Substitutions in a minibinder against a DUF3368 protein

The target was a DUF3368 domain-containing protein from Nitrospirota.

Target sequence: MIVVSNASPLINISRLKLFHYLPALYEKLFIPEAVVKEVVEKGKGRTGAVEVLDGLKSGFIEKKRVDNALAVSALSEFFGSGEAEAIVLASEISADAILLDDNKARTVAGSMKLHVIGTIGILLDLKGRHIISEVRPYLNKAVKHGFRISSNLYNKVLQKADE

Starting binder sequence: SAELERGLAFVQKWLGNVQRVHALLKRAKKDRDENGEISEATIAEMAEYFHNPEFIPDLQDLVEGNAYMIRILKLQIRALQEAIARERAQ

Computed backbone of the complex, before any changes:
Amino acid sequence: MIVVSNASPLINISRLKLFHYLPALYEKLFIPEAVVKEVVEKGKGRTGAVEVLDGLKSGFIEKKRVDNALAVSALSEFFGSGEAEAIVLASEISADAILLDDNKARTVAGSMKLHVIGTIGILLDLKGRHIISEVRPYLNKAVKHGFRISSNLYNKVLQKADE
Amino acid sequence: SAELERGLAFVQKWLGNVQRVHALLKRAKKDRDENGEISEATIAEMAEYFHNPEFIPDLQDLVEGNAYMIRILKLQIRALQEAIARERAQ
């Protein structure tokens, strides 16, 4: 499974101490320039920077430049540059999935028939592979660190996880 | 230029997709307003574009957001078409 990622899912998974399990889910992870800038350069010394750098060194993560700059400009009217570049890049390389948490960005990627996976989807996949035993403690930790989720969605996620 | 053509092609494709999704979102909202839930037929069509469309919490917000996006994309397309026309007139 070849995926493109925005910054937010990588930061959230890193904060949960689950980043090193991503190679068990994905064969290759591409990140656009804007995501490298946000996580590694501007986020130096903060959550996710070391993990992304290690992924770049190992070859699990690859930085990739977007060809269609005008498409990025169009999407940037509605999203941050990380989301805009990730959506265009995923479309350009026909990625198997895109990692996104922003609701409007997820809707646009979905309308383009991109397979969208958020932080919650990653947790569900890790449980499905028996890498984690329960989603609940990780979901609770994400909420403690500012991940927004309605009570209705929270309960439906745990129902899907059989918890 | 090739760049303007690629940009126009992307935004035109994006507009077409958003318009189709917008129509489905309006049907889904009507279903929920009239019947308390989105019909299975509408969910099946939405599944082409979304994971778990039956759990979308605020359909009106999405309908309004998509309507705004459609207006902006039409303006962007016009600007790109005018830029291409100016290049060809040189």
């Amino acid at each position: 499974m070849i995926v493109v990622s925005n910054a937010s899912p990588l930061i959230n998974i890193s904060r949960l101490k689950l980043f090193h399990y991503l190679p068990a889910l994905y064969e290759k992870l591409f990140i656009p320039e804007a995501v490298v800038k946000e996580v590694v350069e501007k986020g130096k010394g903060r959550t996710g920077a070391v993990e992304v750098l290690d992924g770049l060194k190992s070859g699990f993560i690859e930085k990739k430049r977007v060809d269609n700059a005008l498409a990025v400009s169009a999407l940037s009217e509605f999203f941050g540059s990380g989301e805009a570049e990730a959506i265009v890049l995923a479309s350009e390389i026909s990625a198997d999935a895109i990692l996104l948490d922003d609701n409007k960005a997820r809707t646009v990627a979905g309308s383009m028939k991109l397979h969208v996976i958020g932080t919650i989807g990653i947790l569900l996949d890790l449980k499905g592979r028996h890498i984690i035993s329960e989603v609940r403690p990780y979901l609770n930790k994400a909420v403690k660190h500012g991940f927004r989720i309605s009570s209705n969605l929270y309960n439906k996620v745990l129902q899907k996880a059989d918890e | 230029s090739a760049e303007l053509e690629r940009g126009l092609a992307f935004v035109q494709k994006w507009l077409g997709n958003v318009q189709r999704v917008h129509a489905l979102l309006k049907r889904a909202k009507k279903d929920r307003d009239e019947n308390g839930e989105i019909s299975e037929a509408t969910i099946a069509e939405m599944a082409e574009y979304f994971h778990n469309p039956e759990f979308i919490p605020d359909l009106q917000d999405l309908v309004e957001g998509n309507a705004y996006m459609i207006r902006i994309l039409k303006l962007q397309i016009r600007a790109l078409q005018e830029a291409i026309a100016r290049e060809r007139a040189q």

The structures and binding effects described here, however plausible, were computed and not measured.

The first variant carried E54D, at a binder loop position where glutamate had no lasting contact with the target. The substitution was predicted to strengthen binding, and this variant became the parent, the design on which further changes were made and judged. D54 formed a backbone hydrogen bond with target K156, and binder Y49 came to rest on target G110. The shorter side chain may have helped the loop settle while preserving its charge.

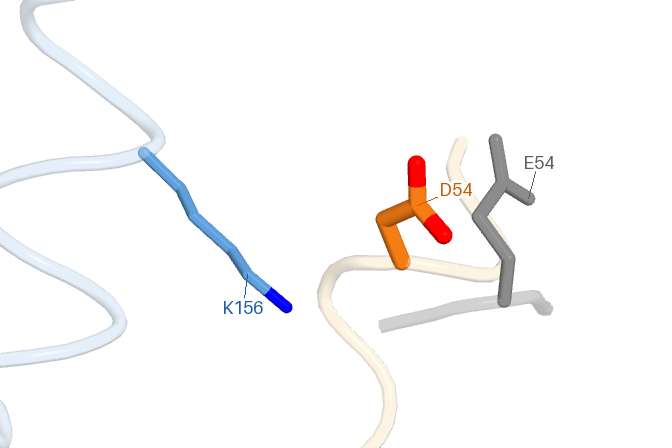
E54D beside target K156, with the old side chain in gray, the new one in orange and target residues in blue. Dashes in these pictures mark polar contacts in a single prediction; a bond that most other predictions lack is treated as absent in the text.

G7F replaced a glycine in the binder's first helix that grazed target N68 and L70. Predicted affinity decreased sharply, and glycine was kept. The variant could not be placed reliably on the target, which suggested that the helix lay too close here to admit a phenyl ring.

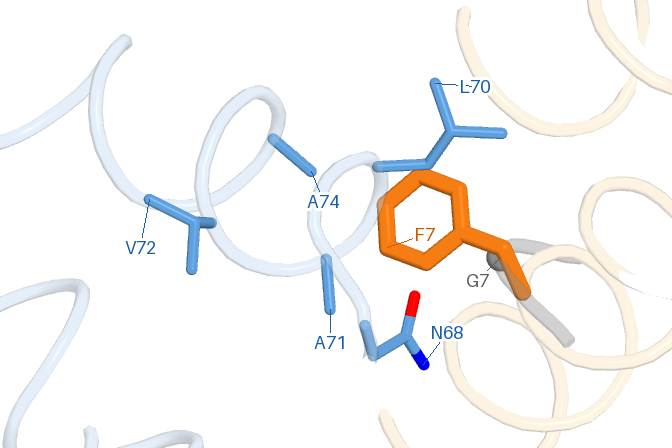
G7F laid onto the parent's pose, with target N68, L70, A71, V72 and A74.

P57S removed a binder loop proline that lightly touched target N103. Predicted affinity was essentially unchanged, and the parent was retained. Serine made no persistent contact, so neither that light touch nor the rigidity of proline seemed to matter much.

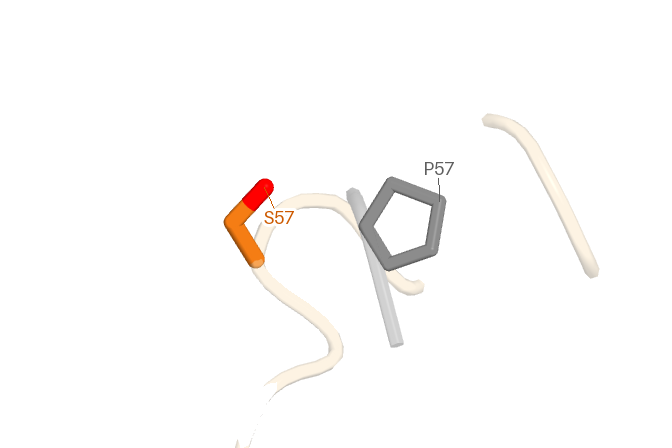
P57S, with the parent laid onto the variant's pose and no target residue near enough to draw.

In the binder's third helix, I72L altered a side chain that lay against target F78. By the model, this variant was less likely to bind, and it was set aside. Leucine still met F78, but a hydrogen bond between binder H51 and target H115 disappeared. The branching of isoleucine may have fitted the ring better, although the local contacts did not show why.

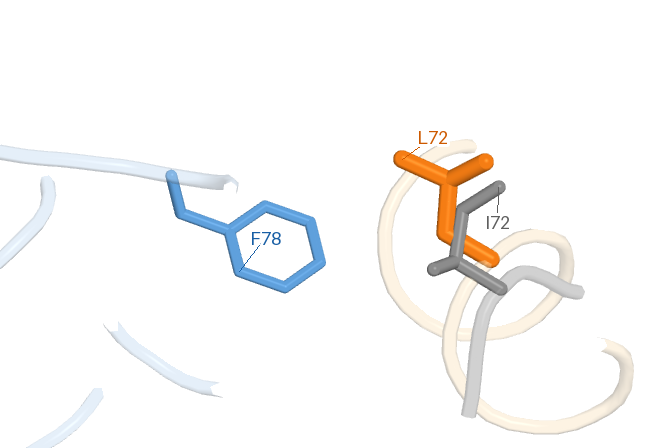
I72L next to target F78.

N17D put a negative charge on the first helix, where asparagine rested against target S111. It was predicted to strengthen binding greatly and was carried forward. Aspartate kept the S111 contact, and the differences appeared elsewhere. Binder N52 hydrogen-bonded to the backbone of target V116, and binder P53 settled against target L124 and K160, while binder E48, H51 and F55 lost their packing with target K113, H115 and L153, respectively. The charge may have suited a surface bearing basic residues such as K113, though no salt bridge from D17 was seen.

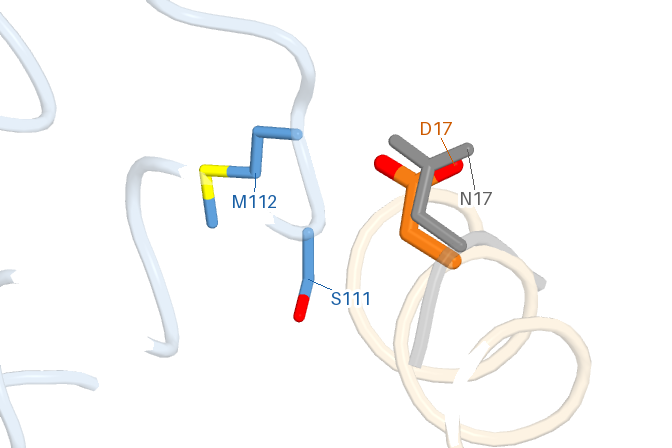
N17D with target S111 and M112.

The next variant combined W14Y+H51R. Binder W14 had spanned target A74, L75, F78, V108 and M112, whereas binder H51 only brushed target H115. Predicted affinity decreased steeply, and neither substitution was kept. Tyrosine reached only L75, V108 and M112, and arginine formed a salt bridge with target D125. The binder shifted, gaining contacts with target K156 and F78 but losing those recently made by its N52 and P53. Either substitution could have caused the damage, which a new salt bridge evidently did not offset.

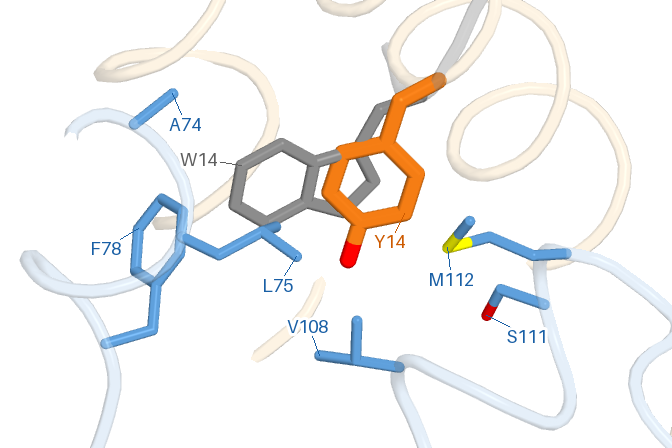
W14Y among target A74, L75, F78, V108, S111 and M112.

N52V+F55Q changed two binder loop residues. N52 had bonded to the backbone of target V116, and F55 had lain against target N103 and R106 while making a backbone hydrogen bond to target K156. The pair was predicted to weaken binding and was dropped. Valine touched target K156 and glutamine hydrogen-bonded to target N152, but binder P53 lost its packing and binder D54 lost a salt bridge to target R106. The loop probably sat less well, though the two effects could not be separated.

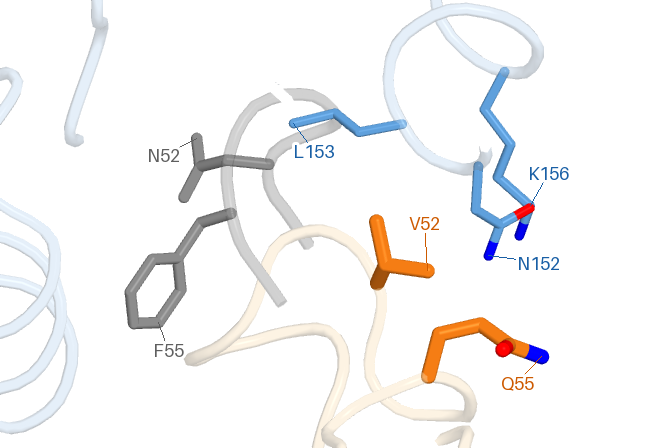
N52V+F55Q near target N152, L153 and K156, with the parent laid onto the variant's pose.

F50L+M69L replaced binder F50, which covered target T107 and G110, and binder M69, which met target F78 and V108. The model made this variant far less likely to bind, so the parent stood. No dependable bound arrangement emerged. Leucine, although hydrophobic, lacks both the flat face of phenylalanine and the reach of methionine, and either loss might have been responsible.

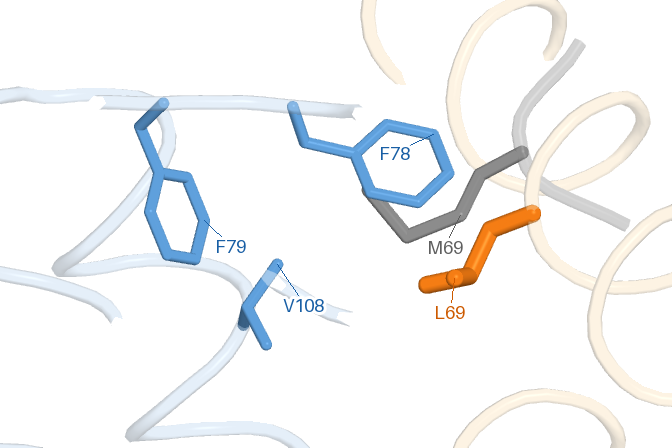
M69L with target F78, F79 and V108.

F55E changed only the loop phenylalanine that contacted target N103, R106 and K156. Predicted affinity decreased, and phenylalanine stayed. Glutamate found no steady partner despite the basic residues nearby, and binder Y49, N52 and P53 lost contact with target G110, V116 and L124, respectively. The ring apparently helped seat the surrounding loop in a way that a charge could not.

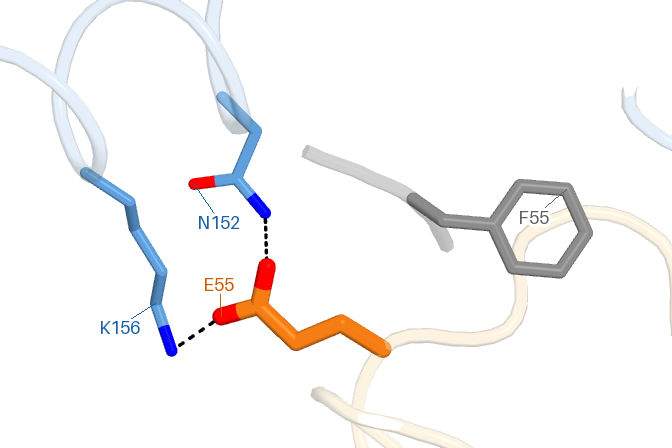
F55E near target N152 and K156, with the parent laid onto the variant's pose.

Near the binder's amino terminus, E3W replaced a glutamate that just reached target L70. This substitution was predicted to weaken binding and was not adopted. Tryptophan did lie against L70, so the contacts did not explain the result. One possibility was the loss of a negative charge that stabilized the start of the helix.

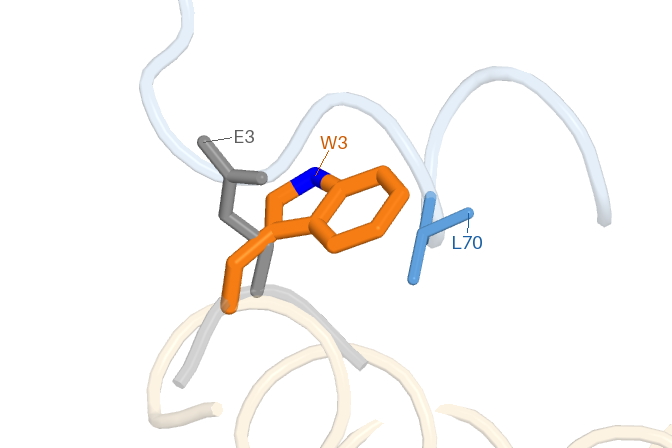
E3W beside target L70.

L62R introduced a positive charge in the third helix, where leucine leaned on target T107. The variant was much less likely to bind, by the model, and was discarded. Arginine hydrogen-bonded to T107, but binder N52 and P53 let go of target V116, L124 and K160. A long cation may have been poorly accommodated beside a target helix that already carried K104 and R106.

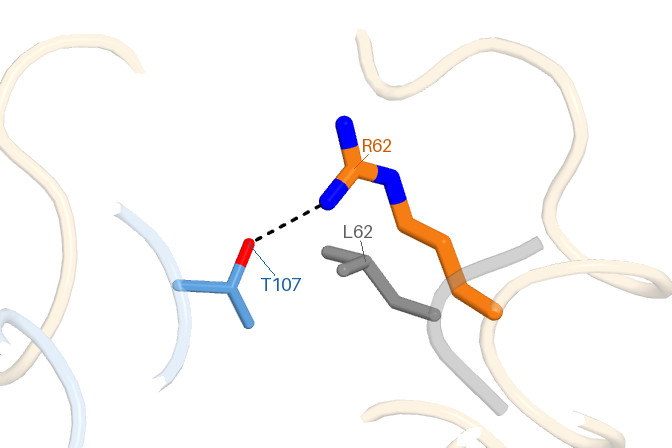
L62R beside target T107.

W14M returned to the binder tryptophan that covered target A74, L75, F78, V108 and M112. Predicted affinity stayed about level, and the parent was retained. Methionine touched only L75 and V108, but binder L73 now met target F78 and binder Q76 bonded to the backbone of target A74. The third helix may thus have compensated for the missing indole ring.

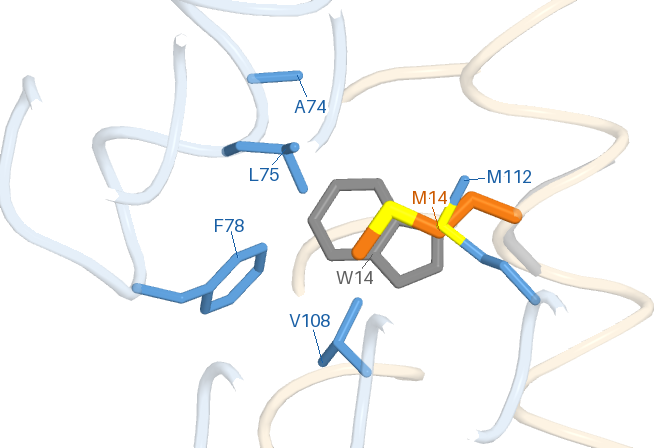
W14M among target A74, L75, F78, V108 and M112.

D17Y exchanged the binder aspartate lying on target S111 for an aromatic residue. A large decrease in predicted affinity followed, and aspartate was kept. Tyrosine touched both S111 and M112 of the target, and binder H51 regained target H115, but binder Y49, P53 and D54 lost contacts with target G110, L124 and G118, respectively. Together with the asparagine comparison, this suggested a preference for negative charge here, perhaps also for small size.

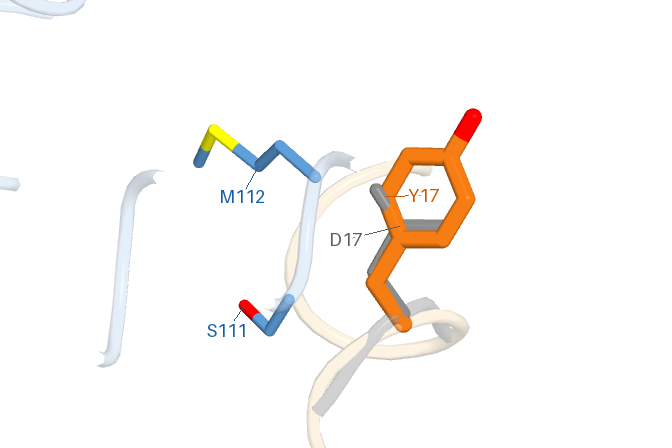
D17Y with target S111 and M112.

W14L+G65F shrank the binder tryptophan on the hydrophobic patch around target L75, F78 and M112, and enlarged a third-helix glycine that had no stable target contact. Predicted affinity increased, and the variant became the parent. L14 touched only target M112, while F65 lay against target F78, F79 and K104. The binder shifted, giving up the contacts of its N52 and P53. Its E48 packed against target K113, its D54 made a backbone hydrogen bond to target K156, and its R32 came near the like charge of that same lysine. Moving aromatic bulk between helices may have covered the patch better, but neither substitution was tested alone.

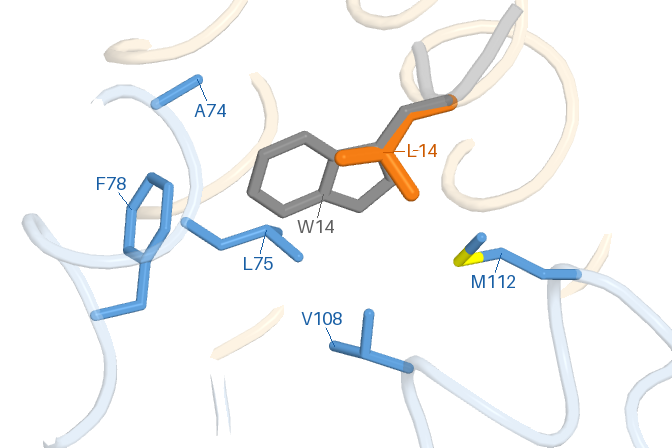
W14L among target A74, L75, F78, V108 and M112.

H51I replaced a binder loop histidine that in this parent rested on target H115. By the model, the variant was about as likely to bind, and it was not carried forward. Isoleucine merely grazed target T107, while binder F50 gained target K113, L114 and H115. Binder E48 lost its packing and salt bridge with K113, and binder R32 no longer sat close to target K156. These gains and losses may have cancelled.

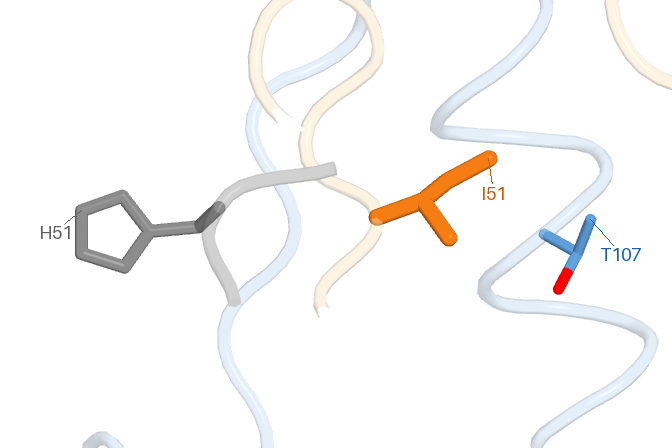
H51I near target T107, with the parent laid onto the variant's pose.

The best design of the series carried W14L+N17D+E54D+G65F. Its interface was modelled with confidence, and it was predicted to be far more likely to bind than the starting binder.

Final binder sequence: SAELERGLAFVQKLLGDVQRVHALLKRAKKDRDENGEISEATIAEMAEYFHNPDFIPDLQDLVEFNAYMIRILKLQIRALQEAIARERAQ

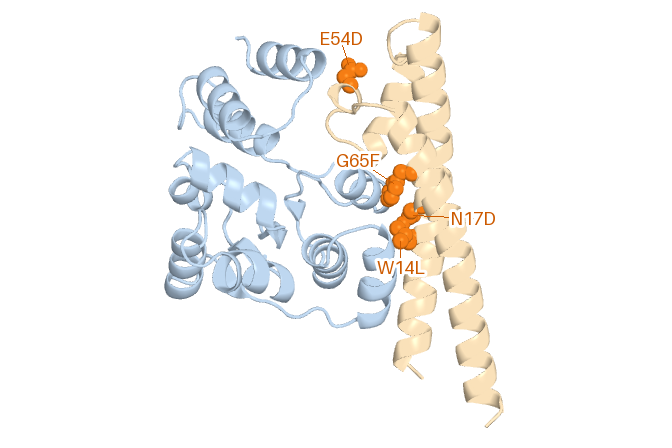
The final complex, with the target in pale blue, the binder in pale orange and the side chains of W14L+N17D+E54D+G65F as orange spheres.

Overall, the predictions favored broad hydrophobic coverage of the target surface around L75, F78, V108 and M112. Binder F10 and L14 supplied it from the first helix, while F65, Y68, M69, I72 and L73 surrounded target F78 from the third. Position 14 did not require tryptophan, accepting methionine, or leucine when paired with F65, whereas position 72 preferred isoleucine to leucine. The clearest gain from a single substitution came from aspartate at binder position 17, against target S111. In the binder loop, the predictions favored aspartate at 54 and phenylalanine at 55, and tolerated isoleucine at 51 and serine at 57. They disfavored large aromatic side chains at binder positions 3, 7 and 17, arginine in place of leucine at 62, and the pairs W14Y+H51R, N52V+F55Q and F50L+M69L.